Interviewer: A lysine on a loop of the target, a GNAT acetyltransferase domain-containing protein from Bacillaceae, sits among acidic, aliphatic and aromatic side chains of a nanobody.

The target sequence is: MSSWEKDGFTLSTEKEYLDSNVIHHFLSVESYWAKGISREKVKKSIEKSSICFGMYEGNPAKGEAKQIGFVRAVTDFVRFAWIMDVFVLPEYRGRGLSKWMMETMIGDSELKEVRKMMLCTYDAHGLYEQYGFQTLDDPEIFMERKV

The starting nanobody is: EVQLVESGGGLVQAGGSLRLFCAASGFTLEDYVAAWLRQAPGKRREWVADIISDGYTFYADSVKDRFTISRDNAKNTVSLQMNSLKPEDTAIYFCARAEYPDPFLPPNSDKQYDYWGQGTQVTVSS

A model of the two together, with the target as the first chain:
Amino acid sequence: MSSWEKDGFTLSTEKEYLDSNVIHHFLSVESYWAKGISREKVKKSIEKSSICFGMYEGNPAKGEAKQIGFVRAVTDFVRFAWIMDVFVLPEYRGRGLSKWMMETMIGDSELKEVRKMMLCTYDAHGLYEQYGFQTLDDPEIFMERKV
Amino acid sequence: EVQLVESGGGLVQAGGSLRLFCAASGFTLEDYVAAWLRQAPGKRREWVADIISDGYTFYADSVKDRFTISRDNAKNTVSLQMNSLKPEDTAIYFCARAEYPDPFLPPNSDKQYDYWGQGTQVTVSS
């Protein structure tokens, strides 16, 4: 478990601090990429993610914190990490908090060792390019199987 | 077996109203995203509106404030109330479902939906 503090906000990798109601509401109701997802699937995705970062206003270790942001990664900490469900609640945007969360995640002692980080975005290419993400040079080498 | 069956289409004059219905069988509609899409002659299918399990509703800009999607859980149906109809609303209207979006697909892609109805024709005359 790792923790970082900045300007009255906390980032933490402790899954026990995560507020599943905040995460579910945002993903199911506010996001375009997970609209309608069930509470059970959100809980399972958190449980099965290799690492999650929660962002809080306040300090969750002291029990007085509001979750305001989230990101999760599926990874073996060696070859690649798939970054998913990145958000900061709308009322907390425009304060550099997304930047802080992304920089902290990318610099994490285990995640920084992976050979490649990947994500999908429909409308936020400019944001992620600031952190070294780019569209694929060779998309044809990726294959999918629909189940 | 999963089925979606649309009804309520027809011919209506511009400015008029229609209500479409979609009856679901073989699954509980409330557990899914239920959507209406439409395809005008010579055009790609476009998303119109959807409703998620918690009851929140979402609309394409072209139909906002004129169309209302609603769900009747007791009857396992979703409906689309269409008011202030325009000739450009002329299309085949499809009912479709999704469990939740696939993040590896564009949000408006037809591939987001796993089951579709056969469609019902709406024709709006000037």

What surrounds that lysine?

Designer: It is K35, numbering each chain sequentially rather than by an antibody scheme. Its loop runs from Y32 to I37, and the target's site also includes helical H25, V29 and K41, strand residues W82 and M84, and loop residues C120 and Y122. Every structure here, and every verdict on whether an edit helps, harms or leaves binding alone, is computed rather than measured. Each design is made from the best so far, called the template.

Interviewer: Take I52M/P106I. The binder's I52, in CDR2, lies against target K35 and G36, while P106, in CDR3, only grazes target Y122. What happens?

Designer: The design is far less likely to bind, by the model, and is set aside. No reliable pose emerges, so there are no new contacts to interpret, and neither edit can be blamed alone.

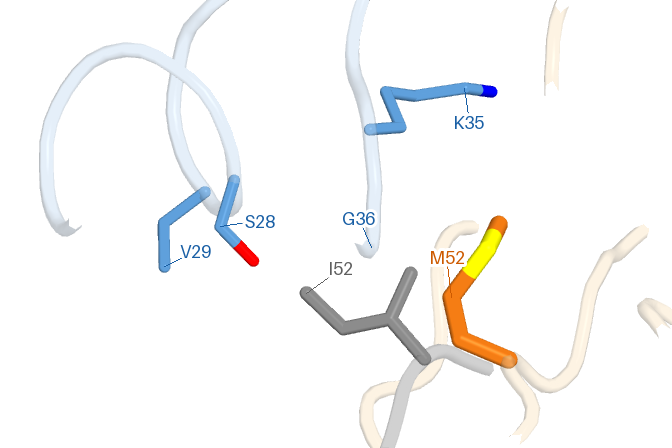
I52M near target S28, V29, K35 and G36, with the old side chain gray, the new one orange and target residues blue. Throughout, dashed lines are the polar contacts of just the one model drawn; the text goes by what most predictions agree on, which may be fewer bonds.

Interviewer: What about Y100V in CDR3, where the tyrosine rests on target I37 and K41?

Designer: It is predicted to be tolerated, with no real gain, so the template stays. Valine keeps K41 but loses I37. Other binder residues adjust: V33 meets target G36, P103 meets M84, P101 trades W33 and K35 for I37, and I52 leaves K35. These gains and losses may roughly cancel.

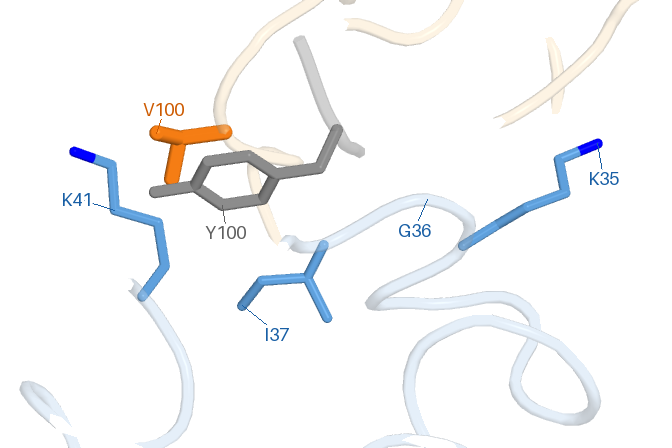
Y100V beside target K35, G36, I37 and K41.

Interviewer: And V33Y/D50L? V33, in CDR1, brushes target K35 and G36, and D50, in CDR2, forms a salt bridge with K35.

Designer: That pair is predicted to be severely damaging, and the nanobody cannot be placed with confidence. Leucine cannot balance the lysine's charge, and tyrosine may crowd the target loop, but their effects are not separated here.

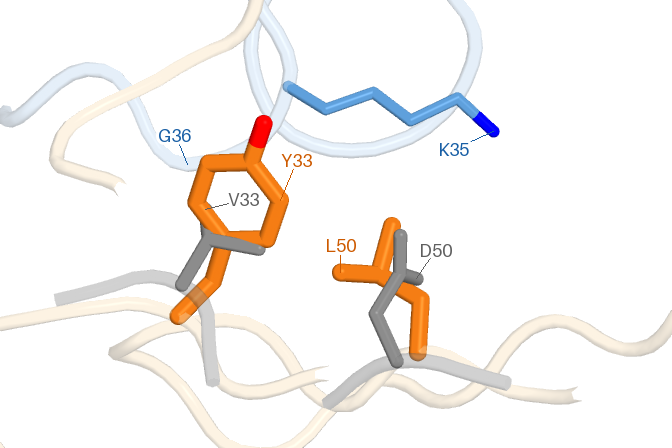
V33Y/D50L with target K35 and G36.

Interviewer: How does I52Y/F58D fare? Both are in CDR2, with I52 against target K35 and G36, and F58 against V29 and K35.

Designer: By the model, binding becomes much less likely, and no dependable pose is found. An acid near a lysine may sound attractive, but aspartate gives up the broad nonpolar face of phenylalanine. Tyrosine could also be too bulky at position 52.

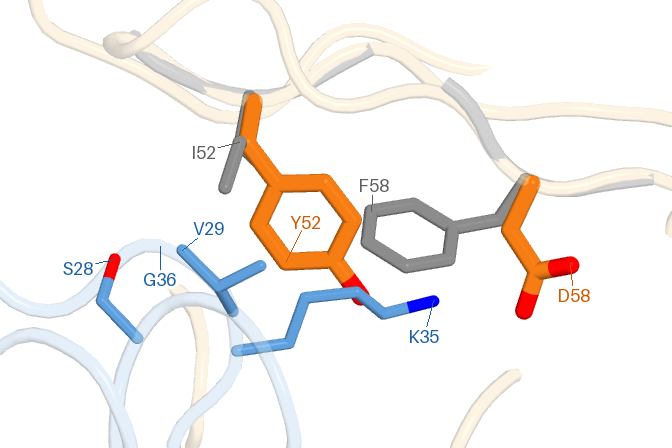
I52Y/F58D laid onto the template's pose, near target S28, V29, K35 and G36.

Interviewer: Consider D50Y/F104M. D50 pairs with target K35, and F104, in CDR3, sits against target W82 and C120.

Designer: Heavy damage is predicted, so the starting nanobody remains the template. The pose is too uncertain to read. Losing the salt bridge, losing the ring beside W82, or both could be responsible.

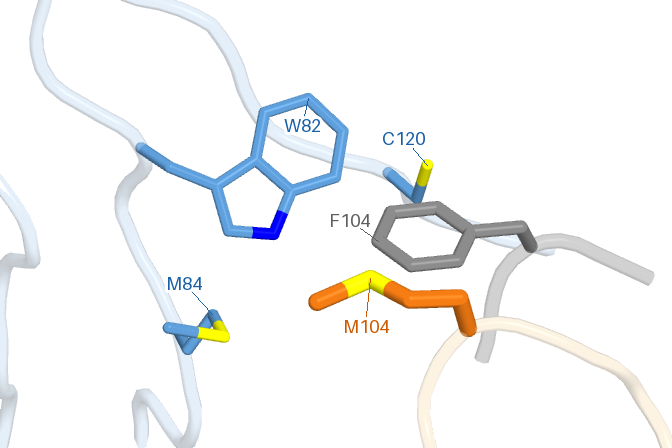
F104M near target W82, M84 and C120.

Interviewer: What does P101V do? This CDR3 proline lies along target W33, A34 and K35.

Designer: It is predicted to be advantageous, and the design becomes the template. Valine keeps W33 and K35, loses A34, and forms a backbone-to-backbone hydrogen bond with K35. The binder's Y100 also gains target G36, and P103 gains W33. Proline has no amide hydrogen and restricts the backbone, so replacing it plausibly lets the two main chains pair.

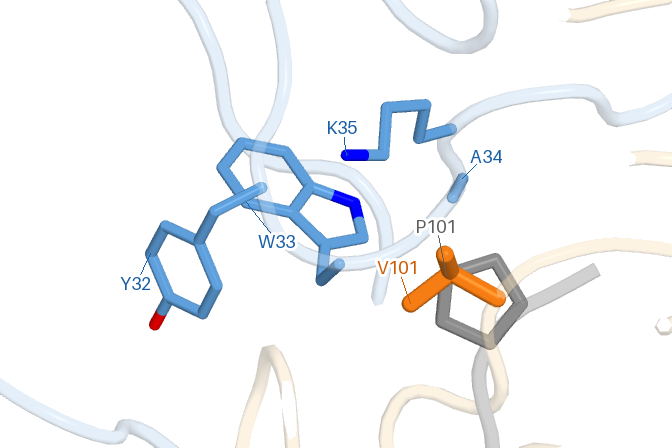
P101V alongside target Y32, W33, A34 and K35.

Interviewer: And E99Q, also in CDR3? The glutamate leans on target K41 and makes a salt bridge with it.

Designer: This design is less likely to bind, by the model, so E99 stays. Glutamine only skims target G36 and K41. Because it is nearly the same size but neutral, the charge is probably what matters.

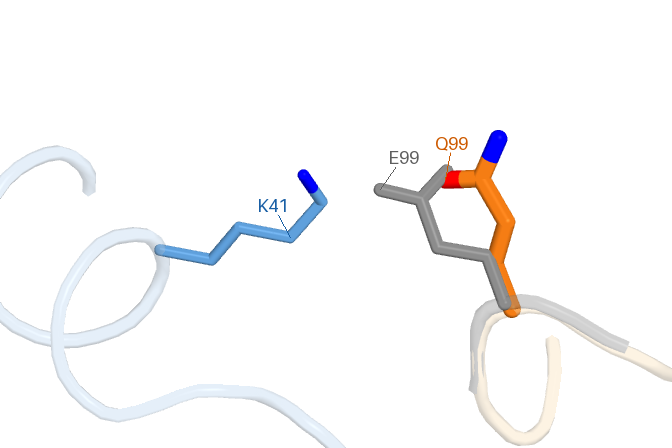
E99Q next to target K41.

Interviewer: Suppose the only edit is I52W, at the contact with target K35 and G36.

Designer: The model makes it far less likely to bind and gives no trustworthy pose. Glycine has no side chain, so a partner can come close to the target's backbone at G36. Tryptophan may simply not fit such close quarters.

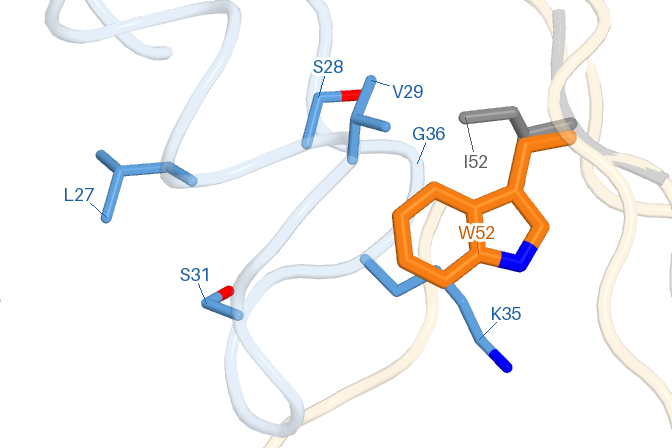
I52W laid onto the template's pose, among target L27, S28, V29, S31, K35 and G36.

Interviewer: What about V33I/P106M? The binder's V33 hardly reaches target K35 and G36, and P106 has only a glancing contact with Y122.

Designer: Together they are predicted to be advantageous, and both join P101V in the template. I33 now settles against target G36 and M106 against Y122, while the binder's E99 loses its packing on K41 but keeps the salt bridge. Longer nonpolar side chains seem to close small gaps, though neither edit can take the credit alone.

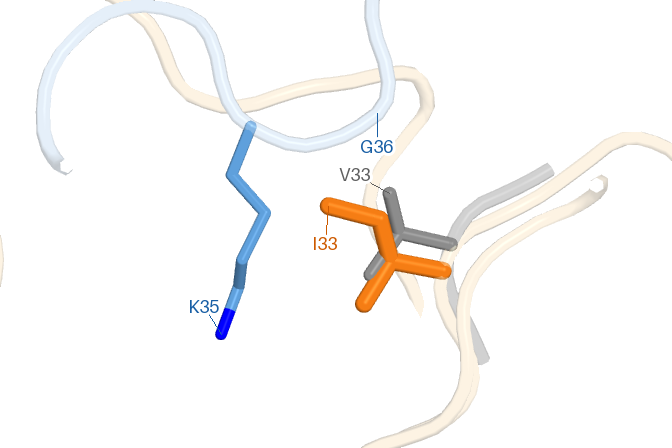
V33I beside target K35 and G36.

Interviewer: How about F104V, where the ring meets target W82 and C120?

Designer: It is predicted to be highly damaging and is dropped. Valine touches target Y32, W33, C120 and Y122, but not W82. The binder's D102 gains target W33, while P103 leaves W33 for Y32 and a backbone hydrogen bond to Y122. V101 also loses W33, and I52 loses K35. CDR3 appears to rearrange around the smaller residue, and the new contacts apparently cannot replace the original fit.

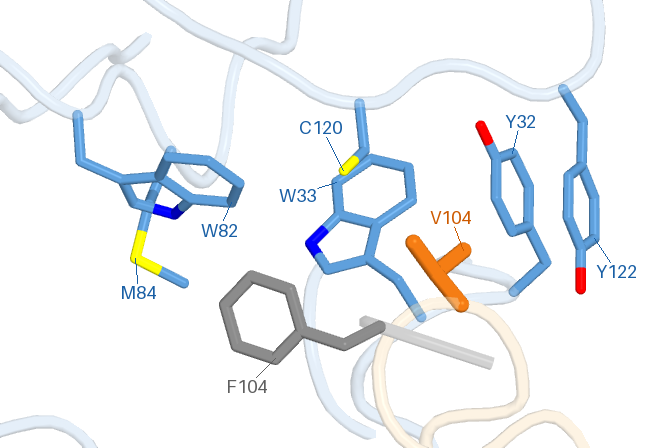
F104V among target Y32, W33, W82, M84, C120 and Y122.

Interviewer: What if the isoleucine on target K35 and G36 becomes polar, with I52Q?

Designer: Binding is much less likely, by the model, and no convincing placement appears. Glutamine is far smaller than tryptophan, so excess bulk cannot be the whole explanation at this position. Nonpolar character or branched shape probably counts too.

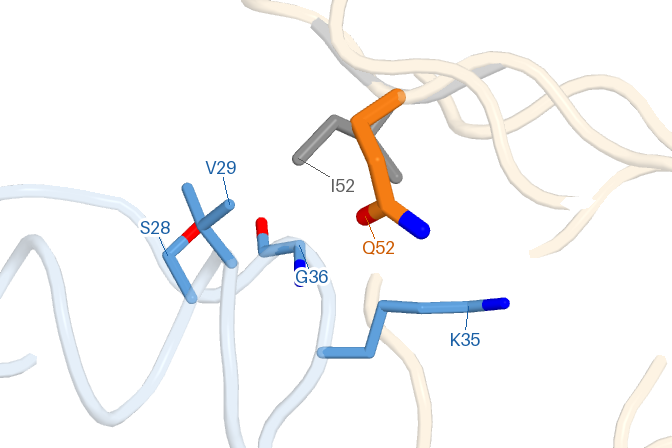
I52Q laid onto the template's pose, near target S28, V29, K35 and G36.

Interviewer: And I52G, at that same contact with K35 and G36?

Designer: That too is predicted to be severely damaging, with the pose unresolved. Glycine cannot crowd anything, which suggests that isoleucine supplies useful packing, steadies CDR2, or both.

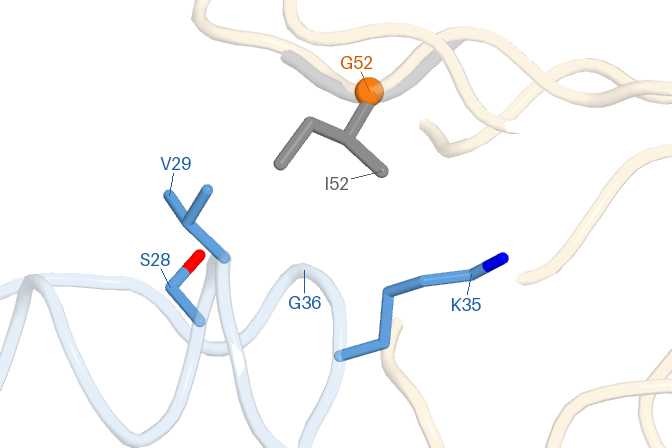
I52G laid onto the template's pose, with target S28, V29, K35 and G36.

Interviewer: What does F104G do in place of the ring against target W82 and C120?

Designer: It leaves the design far less likely to bind, by the model, and the template is unchanged. Glycine makes no lasting contact with the target. Taken with the valine result, this suggests that the position needs a large side chain that can reach W82.

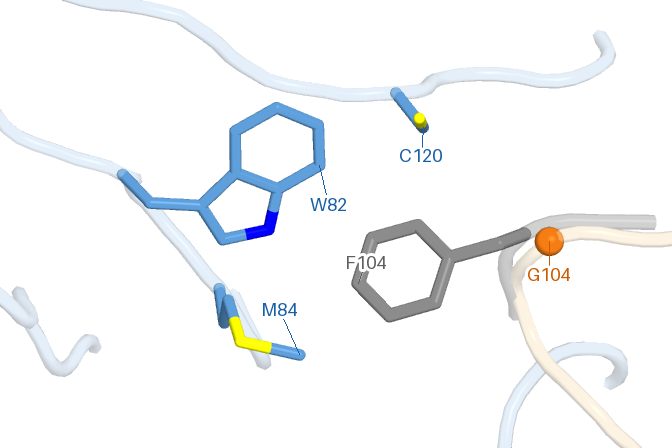
F104G near target W82, M84 and C120.

Interviewer: Take V101Y/P103E. V101 touches target W33 and K35 and has the backbone hydrogen bond to K35, while P103 rests on W33.

Designer: This design is more likely to bind, by the model, and becomes the template. Y101 keeps the hydrogen bond and lies against target A34 and K35, giving up W33. E103 holds W33 and adds C120, and the binder's I33 gains K35. The glutamate shows no salt bridge, so improved packing is a likelier explanation than charge, though the share of each edit is unknown.

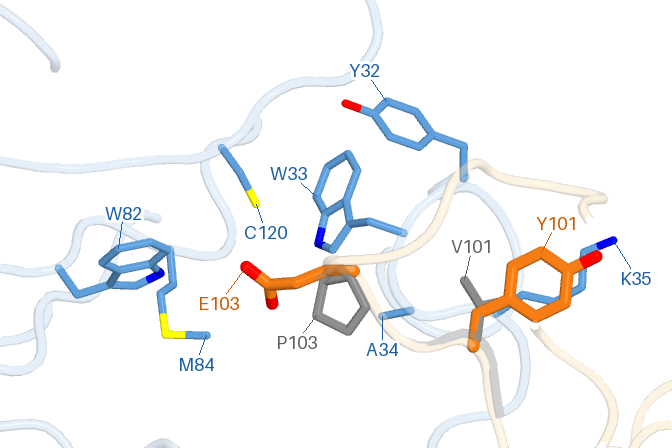
V101Y/P103E among target Y32, W33, A34, K35, W82, M84 and C120.

Interviewer: And I52S/Y101I? I52 contacts target K35 and G36, and Y101 contacts A34 and K35, with its backbone bonded to K35.

Designer: The pair is predicted to be very damaging and is not kept. Serine only grazes target G36. I101 still touches K35 but lacks A34 and the hydrogen bond, and the binder's Y100 comes away from G36, I37 and K41. The other results at position 52 make serine a suspect, but Y101I may contribute.

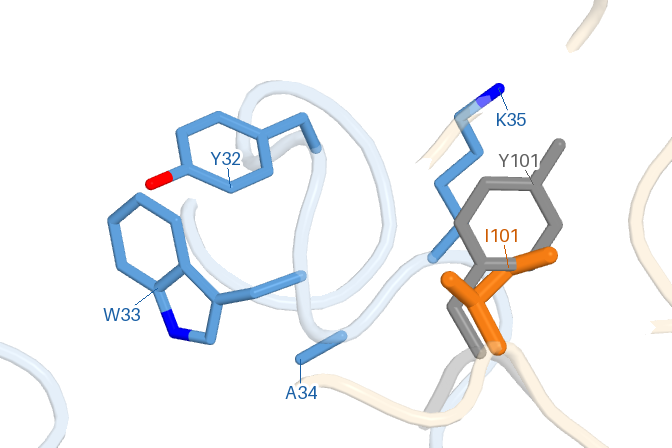
Y101I alongside target Y32, W33, A34 and K35.

Interviewer: Which design comes out best overall?

Designer: The one carrying V33I/P101Y/P103E/P106M relative to the start. By the model it is far more likely to bind than the starting nanobody, and its interface is predicted with confidence.

Its sequence is: EVQLVESGGGLVQAGGSLRLFCAASGFTLEDYIAAWLRQAPGKRREWVADIISDGYTFYADSVKDRFTISRDNAKNTVSLQMNSLKPEDTAIYFCARAEYYDEFLMPNSDKQYDYWGQGTQVTVSS

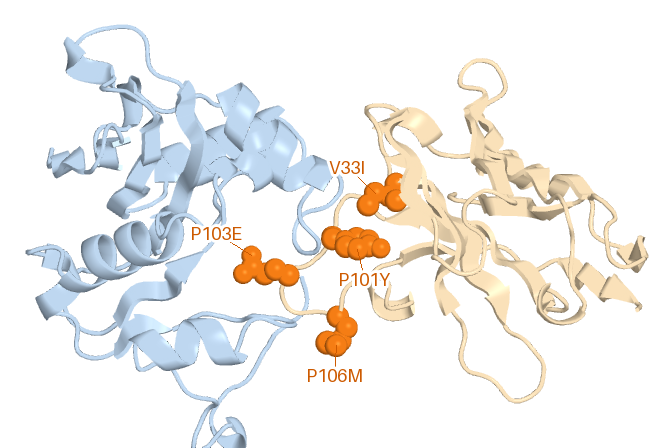
The whole final complex, with the target pale blue, the binder pale orange and the side chains that differ from the start as orange spheres.

Interviewer: So what does this target want from a binder?

Designer: The predictions favor surrounding target K35 and G36 with an acid at binder position 50, isoleucine at 52 and an aromatic ring at 58, although D50 and F58 are edited only in pairs. Position 101 should be able to pair its backbone with K35, as valine and tyrosine do. Target K41 calls for a negative charge at 99, and target W82 and C120 for a large nonpolar side chain at 104, such as phenylalanine.

Around that core, the predictions favor the binder pairs I33 with M106 and Y101 with E103, which extend the packing. Position 100 tolerates valine, while the binder's Y56, on target H25 and V29, and P107, on Y32 and Y122, are untested. They argue against proline at 101, neutralizing the acids at 50 and 99, shrinking F104, and making position 52 bulky, polar or tiny.